Biochemist: The target is a peptidase inhibitor family I36 protein from Streptomyces.

Target sequence: MHRRTTALALALAAASLSAAPASAEAAPTRERGAGDVCFYTQPGYTGASWCYRPPGYADVPAPLHDNAASFESNADVTVYAIDWVRPGQCLYRTIWTGDRSTNWEWRNKLDAVQSVRPTDCQAG

Starting antibody Fv: VH: QVQLVQSGAEVKKPGASVKVSCKAFGYTFTDYKIHWVRQAPGQGLEWVGWINPFSGITNYAQKFQGRVTMTRDTSISTAYMELSRLRSDDTAVYYCARYDTDRSALDIWGQGTMVTVSS VL: DIQMTQSPSSVSASVGDRVTIACRASESIDISLNWYQQRPGKAPQLLIYAASNLQSGVPSRFSGSGSGTDFTLTINSLQPEDFATYYCQQGYDDTFTFGGGTKLEIK

The two are predicted to dock like this:
Amino acid sequence: MHRRTTALALALAAASLSAAPASAEAAPTRERGAGDVCFYTQPGYTGASWCYRPPGYADVPAPLHDNAASFESNADVTVYAIDWVRPGQCLYRTIWTGDRSTNWEWRNKLDAVQSVRPTDCQAG
Amino acid sequence: QVQLVQSGAEVKKPGASVKVSCKAFGYTFTDYKIHWVRQAPGQGLEWVGWINPFSGITNYAQKFQGRVTMTRDTSISTAYMELSRLRSDDTAVYYCARYDTDRSALDIWGQGTMVTVSS
Amino acid sequence: DIQMTQSPSSVSASVGDRVTIACRASESIDISLNWYQQRPGKAPQLLIYAASNLQSGVPSRFSGSGSGTDFTLTINSLQPEDFATYYCQQGYDDTFTFGGGTKLEIK
């Protein structure tokens, strides 16, 4: 029941053709690293990325949903990754300040992130 | 092969400071936090704190606040712990240990550095 | 701070015995409990993580169980190399706390 179809379409719209620093349109992406937990589709902090800035709850957008092969935290607070396994069952994993994983075990589980420990999920 | 190698034994007088080094081999130093844990002779393990080598952010046990400083030099993959205003009850073996994010545990430990504080 | 209490503080046992070591947290830590083995004169080594998972290379005679506040390390068929001190450690919050240790002496 907590499997959400968030506004994931926004991540695909950011993949514009022109890589040159034309700066014609505002880049809506957050700066990586500063205060964020960033997730990557490839090991070693490479590939497509998405960064979560605490506090609050966020559904993880495509292409990172269930596809985060690495992450790094530069947040100054603890963050909790959430796996919405099925209605009535969820798992969470703690991401401490400064944690990083170059090849994350949870790559196929990441559905959401929040800054408050989820009391209705089990650690896993 | 993954290992942590620490600096050699130190003998200090009360009131002095000591700086212990911990050099990482065989893995990307900035990918893992380094914890410091000490053990007084015949006693158990006591957590001192950790440093994130990428950012330099630290977290110290309350007991050591104001006396411990953890730093690192990423160019030589080395973490440091400095303890100031030494007392005789700071006599201990000081370990550095790597924090494995996926296991949430200290998976690789240095060999330890004996620090003796005596008059 | 979360406090960790180990019992017993020491135990003597014979090769082949089954030994059980307890660890209690002052508040619930879910499964965020690790066990370390320290042989005399050596650095600690990770034995069990997340209450029940064996670290790579650890013999299957070691097992861990528990959740919440009460945890157990069990050694089945004790071997001479198991002479060591065992420490539990909570990883539930960012202020790691070790138990006082249990010294296992082989008779």
């Amino acid at each position: 029941m907590h499997r959400r179809t968030t506004a994931l379409a926004l991540a695909l719209a950011a993949a514009s053709l022109s890589a040159a620093p034309a700066s014609a349109e505002a880049a809506p992406t957050r700066e990586r690293g500063a205060g964020d937990v960033c997730f990557y589709t490839q090991p070693g902090y490479t590939g497509a990325s998405w960064c979560y800035r605490p506090p609050g709850y966020a559904d993880v957008p495509a292409p990172l949903h269930d596809n985060a092969a690495s992450f790094e935290s530069n947040a100054d607070v603890t963050v909790y990754a959430i796996d919405w396994v099925r209605p009535g069952q969820c798992l969470y994993r703690t991401i401490w300040t400064g944690d990083r994983s170059t090849n994350w075990e949870w790559r196929n589980k990441l559905d959401a992130v929040q800054s408050v420990r989820p009391t209705d999920c089990q650690a896993g | 092969q993954v290992q942590l190698v620490q600096s050699g034994a130190e003998v200090k007088k009360p009131g002095a400071s000591v700086k212990v080094s911990c050099k990482a081999f065989g893995y990307t130093f900035t990918d893992y936090k380094i914890h410091w844990v000490r053990q007084a002779p015949g006693q158990g393990l006591e957590w001192v704190g950790w440093i994130n080598p990428f950012s330099g952010i630290t977290n110290y046990a309350q007991k050591f606040q104001g006396r411990v400083t953890m730093t690192r030099d990423t160019s030589i993959s080395t973490a440091y712990m400095e303890l100031s205003r030494l007392r005789s009850d700071d006599t201990a073996v000081y370990y550095c240990a790597r924090y494995d994010t996926d296991r949430s545990a200290l998976d690789i430990w240095g060999q330890g550095t004996m620090v003796t504080v005596s008059s | 701070d979360i406090q960790m209490t180990q019992s017993p503080s020491s135990v003597s046992a014979s090769v082949g015995d089954r030994v059980t070591i307890a660890c209690r947290a002052s508040e619930s830590i879910d499964i965020s409990l690790n066990w370390y083995q320290q042989r005399p004169g050596k650095a600690p080594q990770l034995l069990i993580y997340a209450a029940s998972n064996l670290q790579s290379g650890v013999p299957s005679r070691f097992s861990g169980s528990g959740s919440g506040t009460d945890f157990t390390l069990t050694i089945n068929s004790l071997q001479p190399e198991d002479f060591a001190t065992y420490y539990c450690q909570q990883g539930y919050d960012d202020t790691f706390t070790f138990g006082g240790g249990t010294k296992l002496e082989i008779k």

Structural biologist: All structures and binding changes here are computed predictions, unconfirmed by measurement.

Biochemist: Numbering each chain sequentially, we begin with light D93T in CDR-L3, where aspartate grazes target W96. What happens?

Structural biologist: It is expected to enhance affinity and becomes the working design. Threonine also only grazes W96, while heavy W50 loses its packing against target T97, so the contacts don't explain the gain.

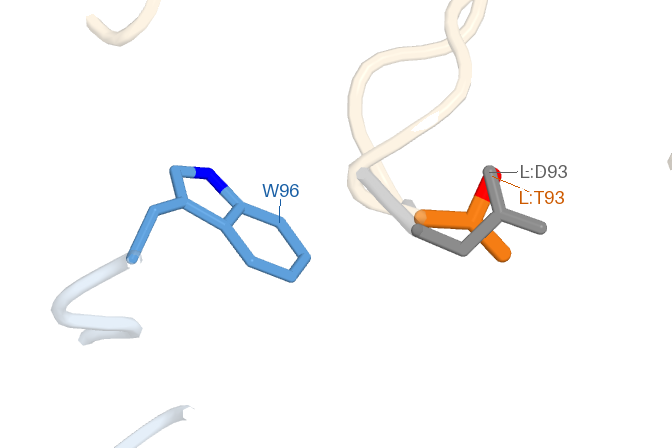
Light D93T beside target W96, with the old side chain gray, the new one orange and target residues blue. The close-ups each come from a single predicted structure, whose polar contacts are dashed; the text goes by what most predictions agree on, which may be fewer bonds.

Biochemist: What about light G91W with light Y92E? The glycine skims target W96; the tyrosine packs against target R117 and hydrogen-bonds to it through backbone and side chain.

Structural biologist: The pair is expected to reduce affinity sharply, and its pose is uncertain. Losing the tyrosine's hold on R117 may contribute, but neither mutation is isolated.

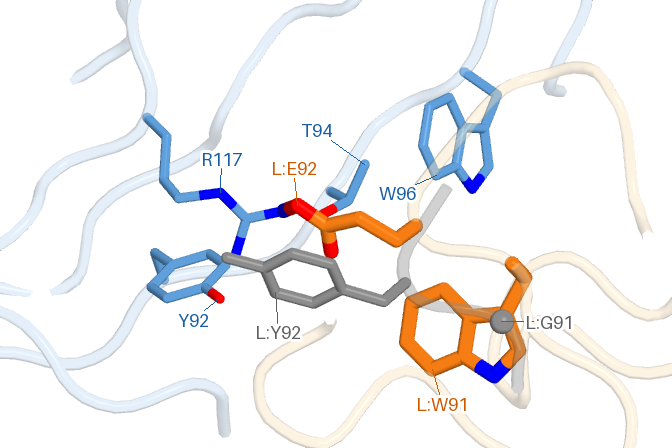
Light G91W and Y92E with target Y92, T94, W96 and R117.

Biochemist: In CDR-L1, light D30 hydrogen-bonds to target Y92. How does D30L fare?

Structural biologist: A large reduction in affinity is expected, with no reliable placement of the antibody. Leucine's side chain cannot hydrogen-bond, suggesting this spot prefers a polar group.

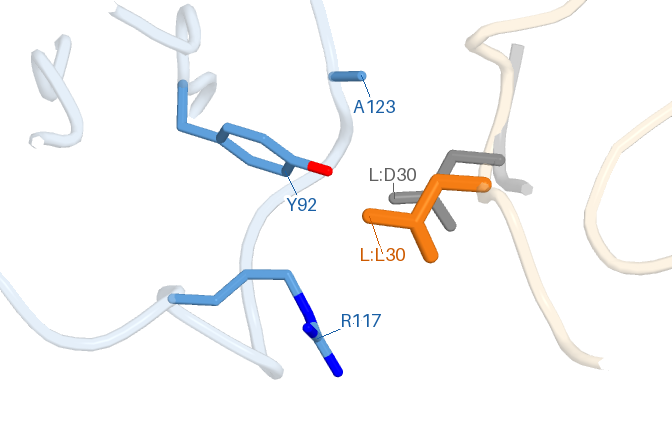
Light D30L with target Y92, R117 and A123.

Biochemist: Next come heavy T101I and D102T in CDR-H3. T101 nestles against target F71, D99 and R100, hydrogen-bonding to R100's backbone. D102 hydrogen-bonds to target R93, S101 and E105, and rests against E105.

Structural biologist: Together they are expected to reduce affinity greatly. The geometry is unresolved, but they plausibly disrupt that polar network.

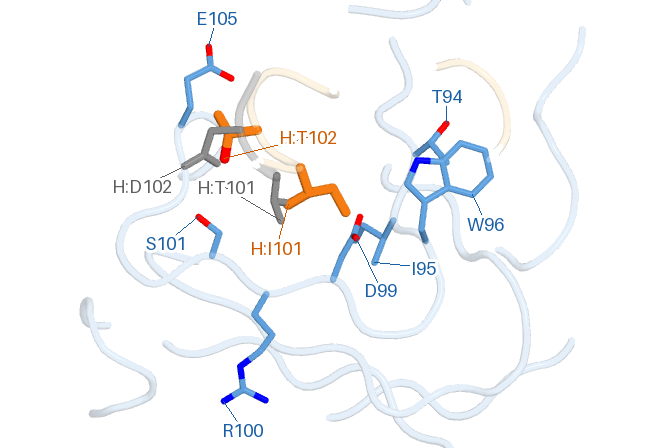
Heavy T101I and D102T, overlaid near target D99, R100, S101 and E105.

Biochemist: Heavy F54 in CDR-H2 lies against target R32 and R100. What does F54Y do?

Structural biologist: Predicted affinity is about the same, so phenylalanine stays. Tyrosine keeps only the R100 contact, and its hydroxyl apparently adds little.

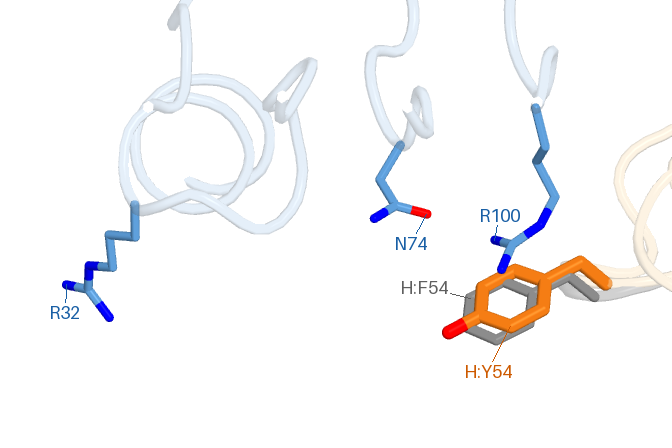
Heavy F54Y with target R32, N74 and R100.

Biochemist: And heavy F54N, replacing the ring that meets those arginines with a small amide?

Structural biologist: Again, affinity is expected to hold steady, and F54 remains. Asparagine still reaches target R100, so the ring seems dispensable.

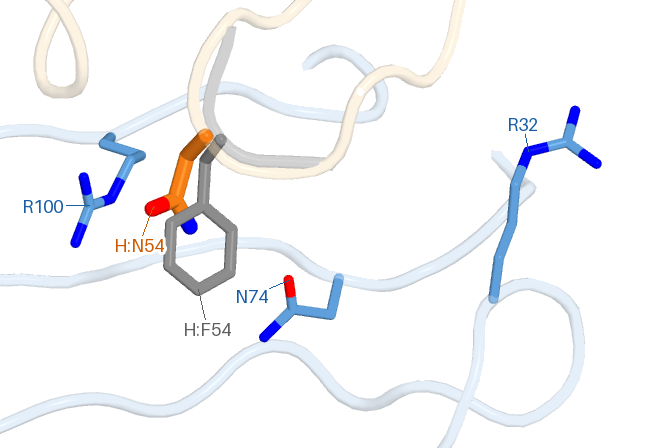
Heavy F54N with target R32, N74 and R100.

Biochemist: This round pairs heavy W50Y with light D30I. The tryptophan brushes target T97, and the aspartate hydrogen-bonds to target Y92.

Structural biologist: They are expected to reduce affinity markedly, and no dependable pose emerges. That echoes the hydrophobic light D30L, though heavy W50Y may share responsibility.

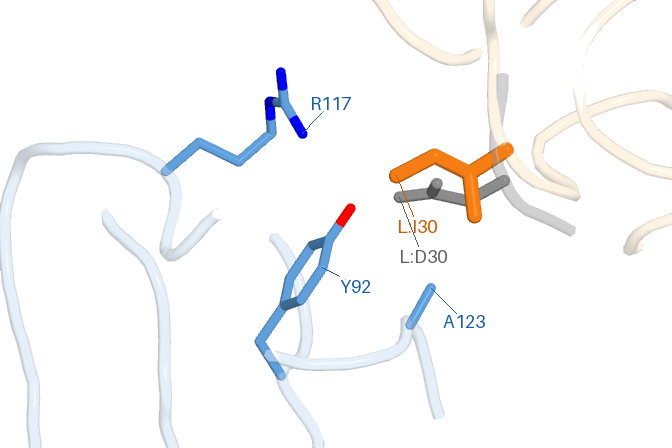
Light D30I with target Y92, R117 and A123.

Biochemist: How about heavy T30N in CDR-H1, where the backbone hydrogen-bonds to target R100?

Structural biologist: It is expected to leave affinity essentially unchanged, and isn't kept. Asparagine makes only glancing contact with R100, so that bond may contribute little.

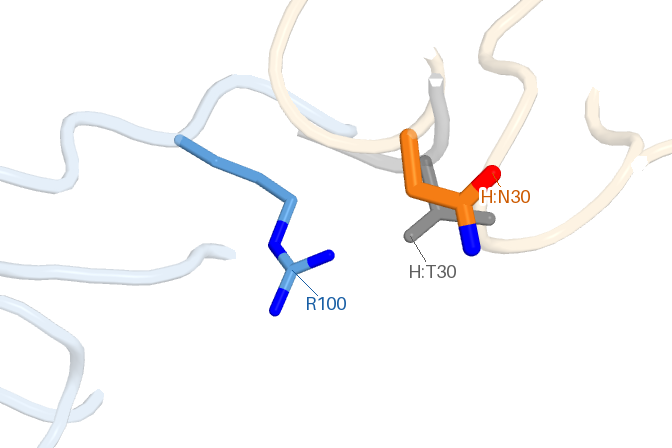
Heavy T30N beside target R100.

Biochemist: Heavy D102L changes just the aspartate that bonds to target R93, S101 and E105. What follows?

Structural biologist: Expected affinity falls steeply, and the complex cannot be modelled with confidence. Leucine is similar in size but nonpolar, pointing to a need for the carboxylate's hydrogen bonding.

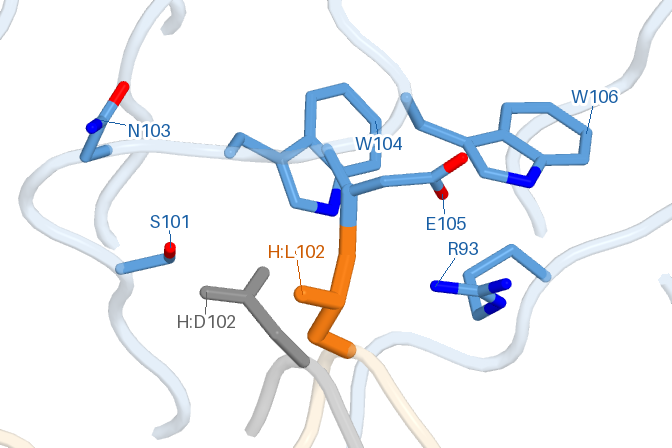
Heavy D102L with target R93, S101, W104 and E105.

Biochemist: Light I31 sits against target A123. What about I31Q?

Structural biologist: That mutation is expected to reduce affinity. Glutamine scarcely meets A123, whose methyl group probably prefers a hydrophobic neighbour.

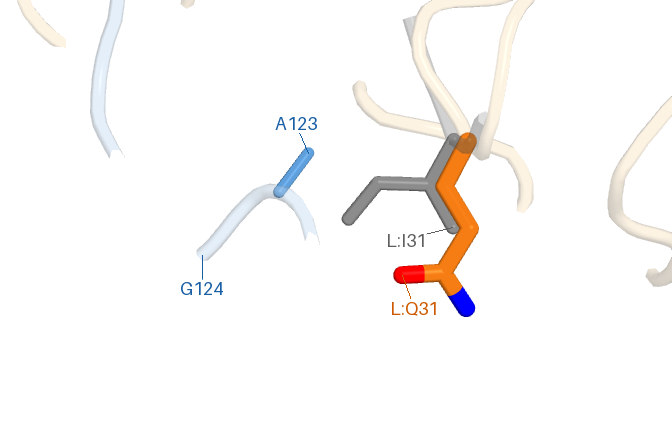
Light I31Q with target A123 and G124.

Biochemist: Now take heavy D102S, in the network around target S101, with light D94N, whose aspartate leans on target W96.

Structural biologist: A large loss of affinity is predicted, without a trustworthy pose. Serine may be too short to replace heavy D102's bonds, although light D94N's effect cannot be separated.

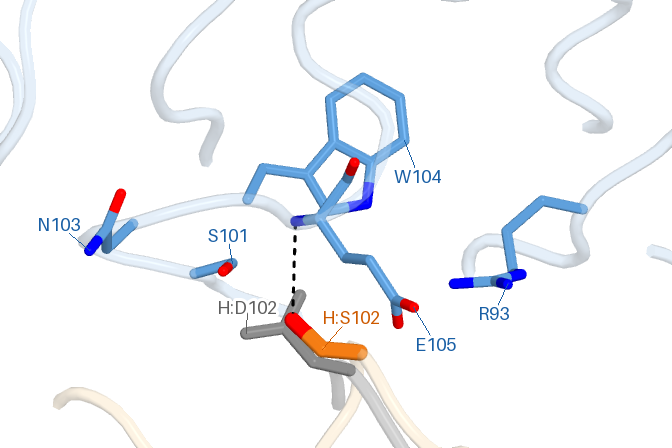
Heavy D102S with target R93, S101, W104 and E105.

Biochemist: What about heavy S55Q with light G91Y? The CDR-H2 serine has no consistent target partner, and the glycine skims target W96.

Structural biologist: This pair is expected to enhance affinity greatly, and both join the working design. Glutamine hydrogen-bonds to target N74, probably thanks to its longer reach, while tyrosine still only skims W96. The new bond is a plausible contributor, but neither mutation can take sole credit.

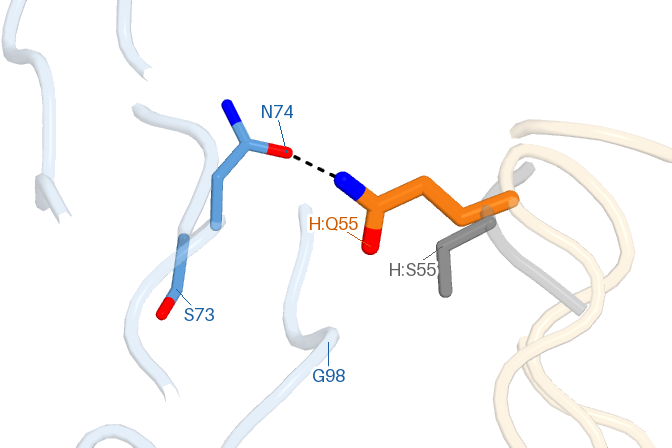
Heavy S55Q with target S73, N74 and G98.

Biochemist: Heavy F54 now rests on target R100 alone. How does F54K compare?

Structural biologist: Little change in affinity is expected, so F54 stays. Lysine packs against R100 despite bringing like charges close; perhaps its long hydrocarbon stem offsets the repulsion.

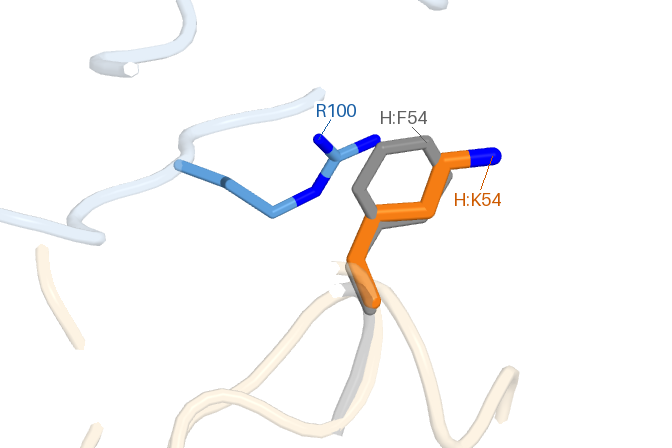
Heavy F54K beside target R100.

Biochemist: And light I31A with light T93V? The isoleucine packs against target A123, and the threonine grazes target W96.

Structural biologist: These are expected to reduce affinity. Alanine loses steady contact, valine merely brushes target W96 and R117, and heavy D102 gains packing against target W104. Lost A123 packing would fit the light I31Q result, though valine may also matter.

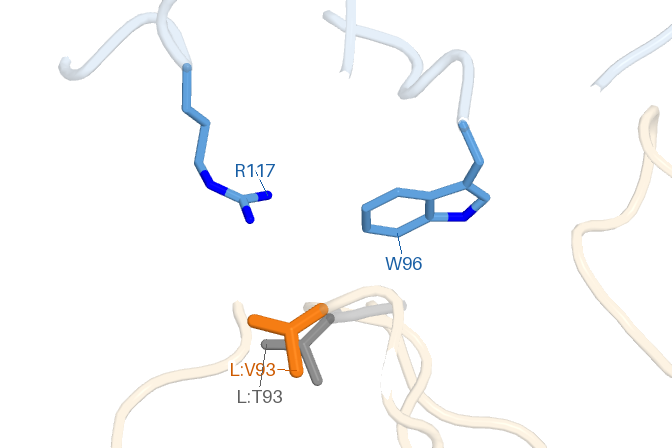
Light T93V with target W96 and R117.

Biochemist: Light S32 in CDR-L1 makes no lasting target contact. What does S32E bring?

Structural biologist: It is expected to enhance affinity and enters the working design. Glutamate forms a salt bridge with target R117, hydrogen-bonds to target Y92, and packs against that tyrosine and target A123. Light D30 trades its bond to target Y92 for one to A123's backbone, settling against target Q122 and A123, while heavy D102 gains contact with target W104. Length and negative charge probably let glutamate engage partners that serine cannot.

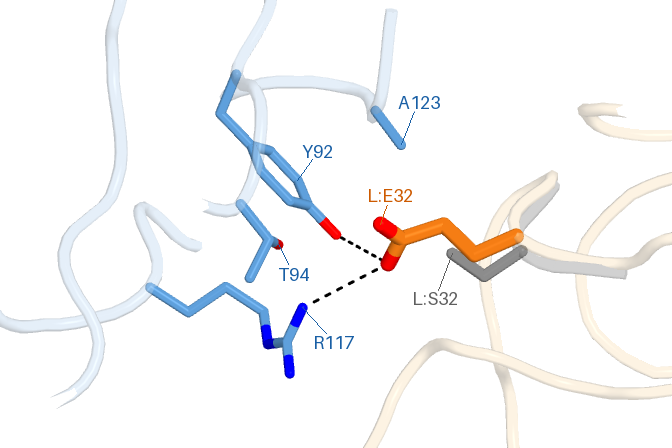
Light S32E with target Y92, T94, R117 and A123.

Biochemist: Consider heavy T30W with heavy T101D. Both threonines hydrogen-bond to target R100, and T101 also packs against target F71, D99 and R100.

Structural biologist: The combination is expected to reduce affinity severely. Tryptophan hardly touches R100, and the new aspartate sits near the like-charged target D99. Heavy D102 loses its contacts with target S101 and W104, and light F96 loses target W96, despite some gains elsewhere. Repulsion and lost packing are likely causes, though the tryptophan may contribute.

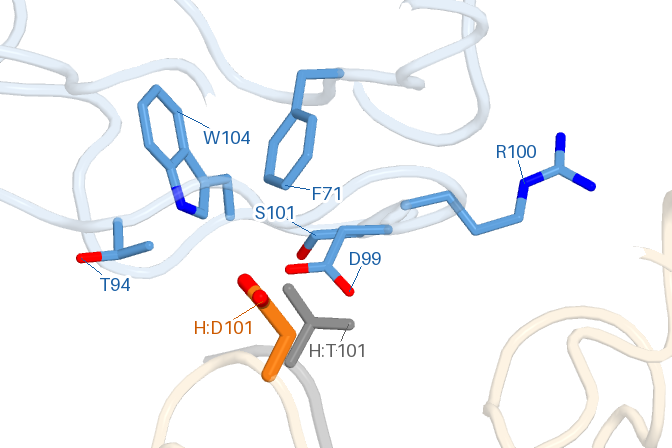
Heavy T101D with target F71, D99, R100 and S101.

Biochemist: Light D94 leans on target W96. What happens with D94P?

Structural biologist: Predicted affinity stays about level, so aspartate is retained. Proline also lies against W96, and heavy W50 regains packing with target T97. The charge at light 94 appears unnecessary.

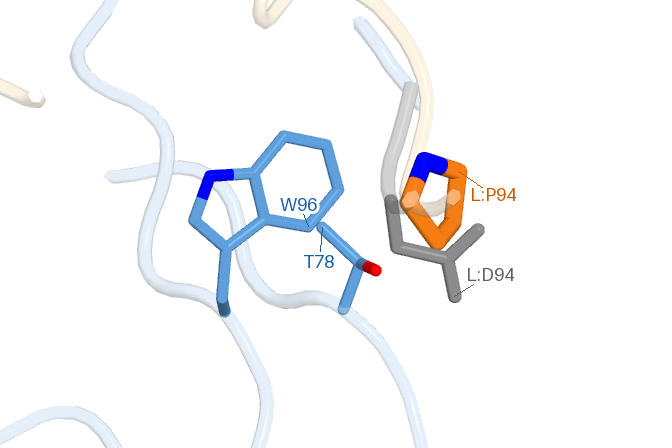
Light D94P, overlaid near target T78 and W96.

Biochemist: Which design ranks highest overall?

Structural biologist: The one carrying heavy S55Q and light S32E, G91Y and D93T, which together are expected to enhance affinity greatly over the start.

Its sequence is: VH: QVQLVQSGAEVKKPGASVKVSCKAFGYTFTDYKIHWVRQAPGQGLEWVGWINPFQGITNYAQKFQGRVTMTRDTSISTAYMELSRLRSDDTAVYYCARYDTDRSALDIWGQGTMVTVSS VL: DIQMTQSPSSVSASVGDRVTIACRASESIDIELNWYQQRPGKAPQLLIYAASNLQSGVPSRFSGSGSGTDFTLTINSLQPEDFATYYCQQYYTDTFTFGGGTKLEIK

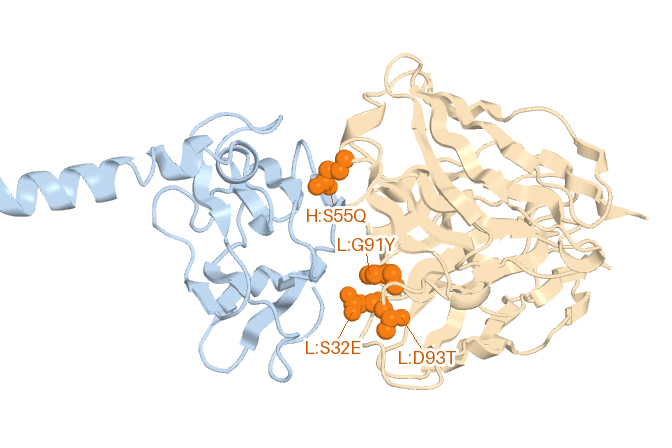
The final complex, with the target pale blue, the antibody pale orange and side chains differing from the start as orange spheres.

Biochemist: So what does this target want from a binder?

Structural biologist: In CDR-H3, the predictions favor threonine at heavy 101, against target F71, D99 and R100, and aspartate at heavy 102, bonding to target S101. Heavy D31 and K33 form salt bridges with target R100 and D99 respectively, though no mutation tests them.

In the light chain, they favor aspartate at 30, hydrophobic isoleucine at 31 against target A123, and glutamate at 32 reaching target Y92 and R117. Light Y92 also holds R117, though it is only changed within a pair. Threonine is preferred over aspartate at light 93, and heavy Q55 and light Y91 are favored together.

Heavy 54 tolerates varied side chains, heavy 30 accepts asparagine, and light 94 accepts proline. The predictions argue against hydrophobic residues at light 30, replacing heavy D102, giving up the packing at light 31 and, more tentatively, placing a negative charge beside target D99.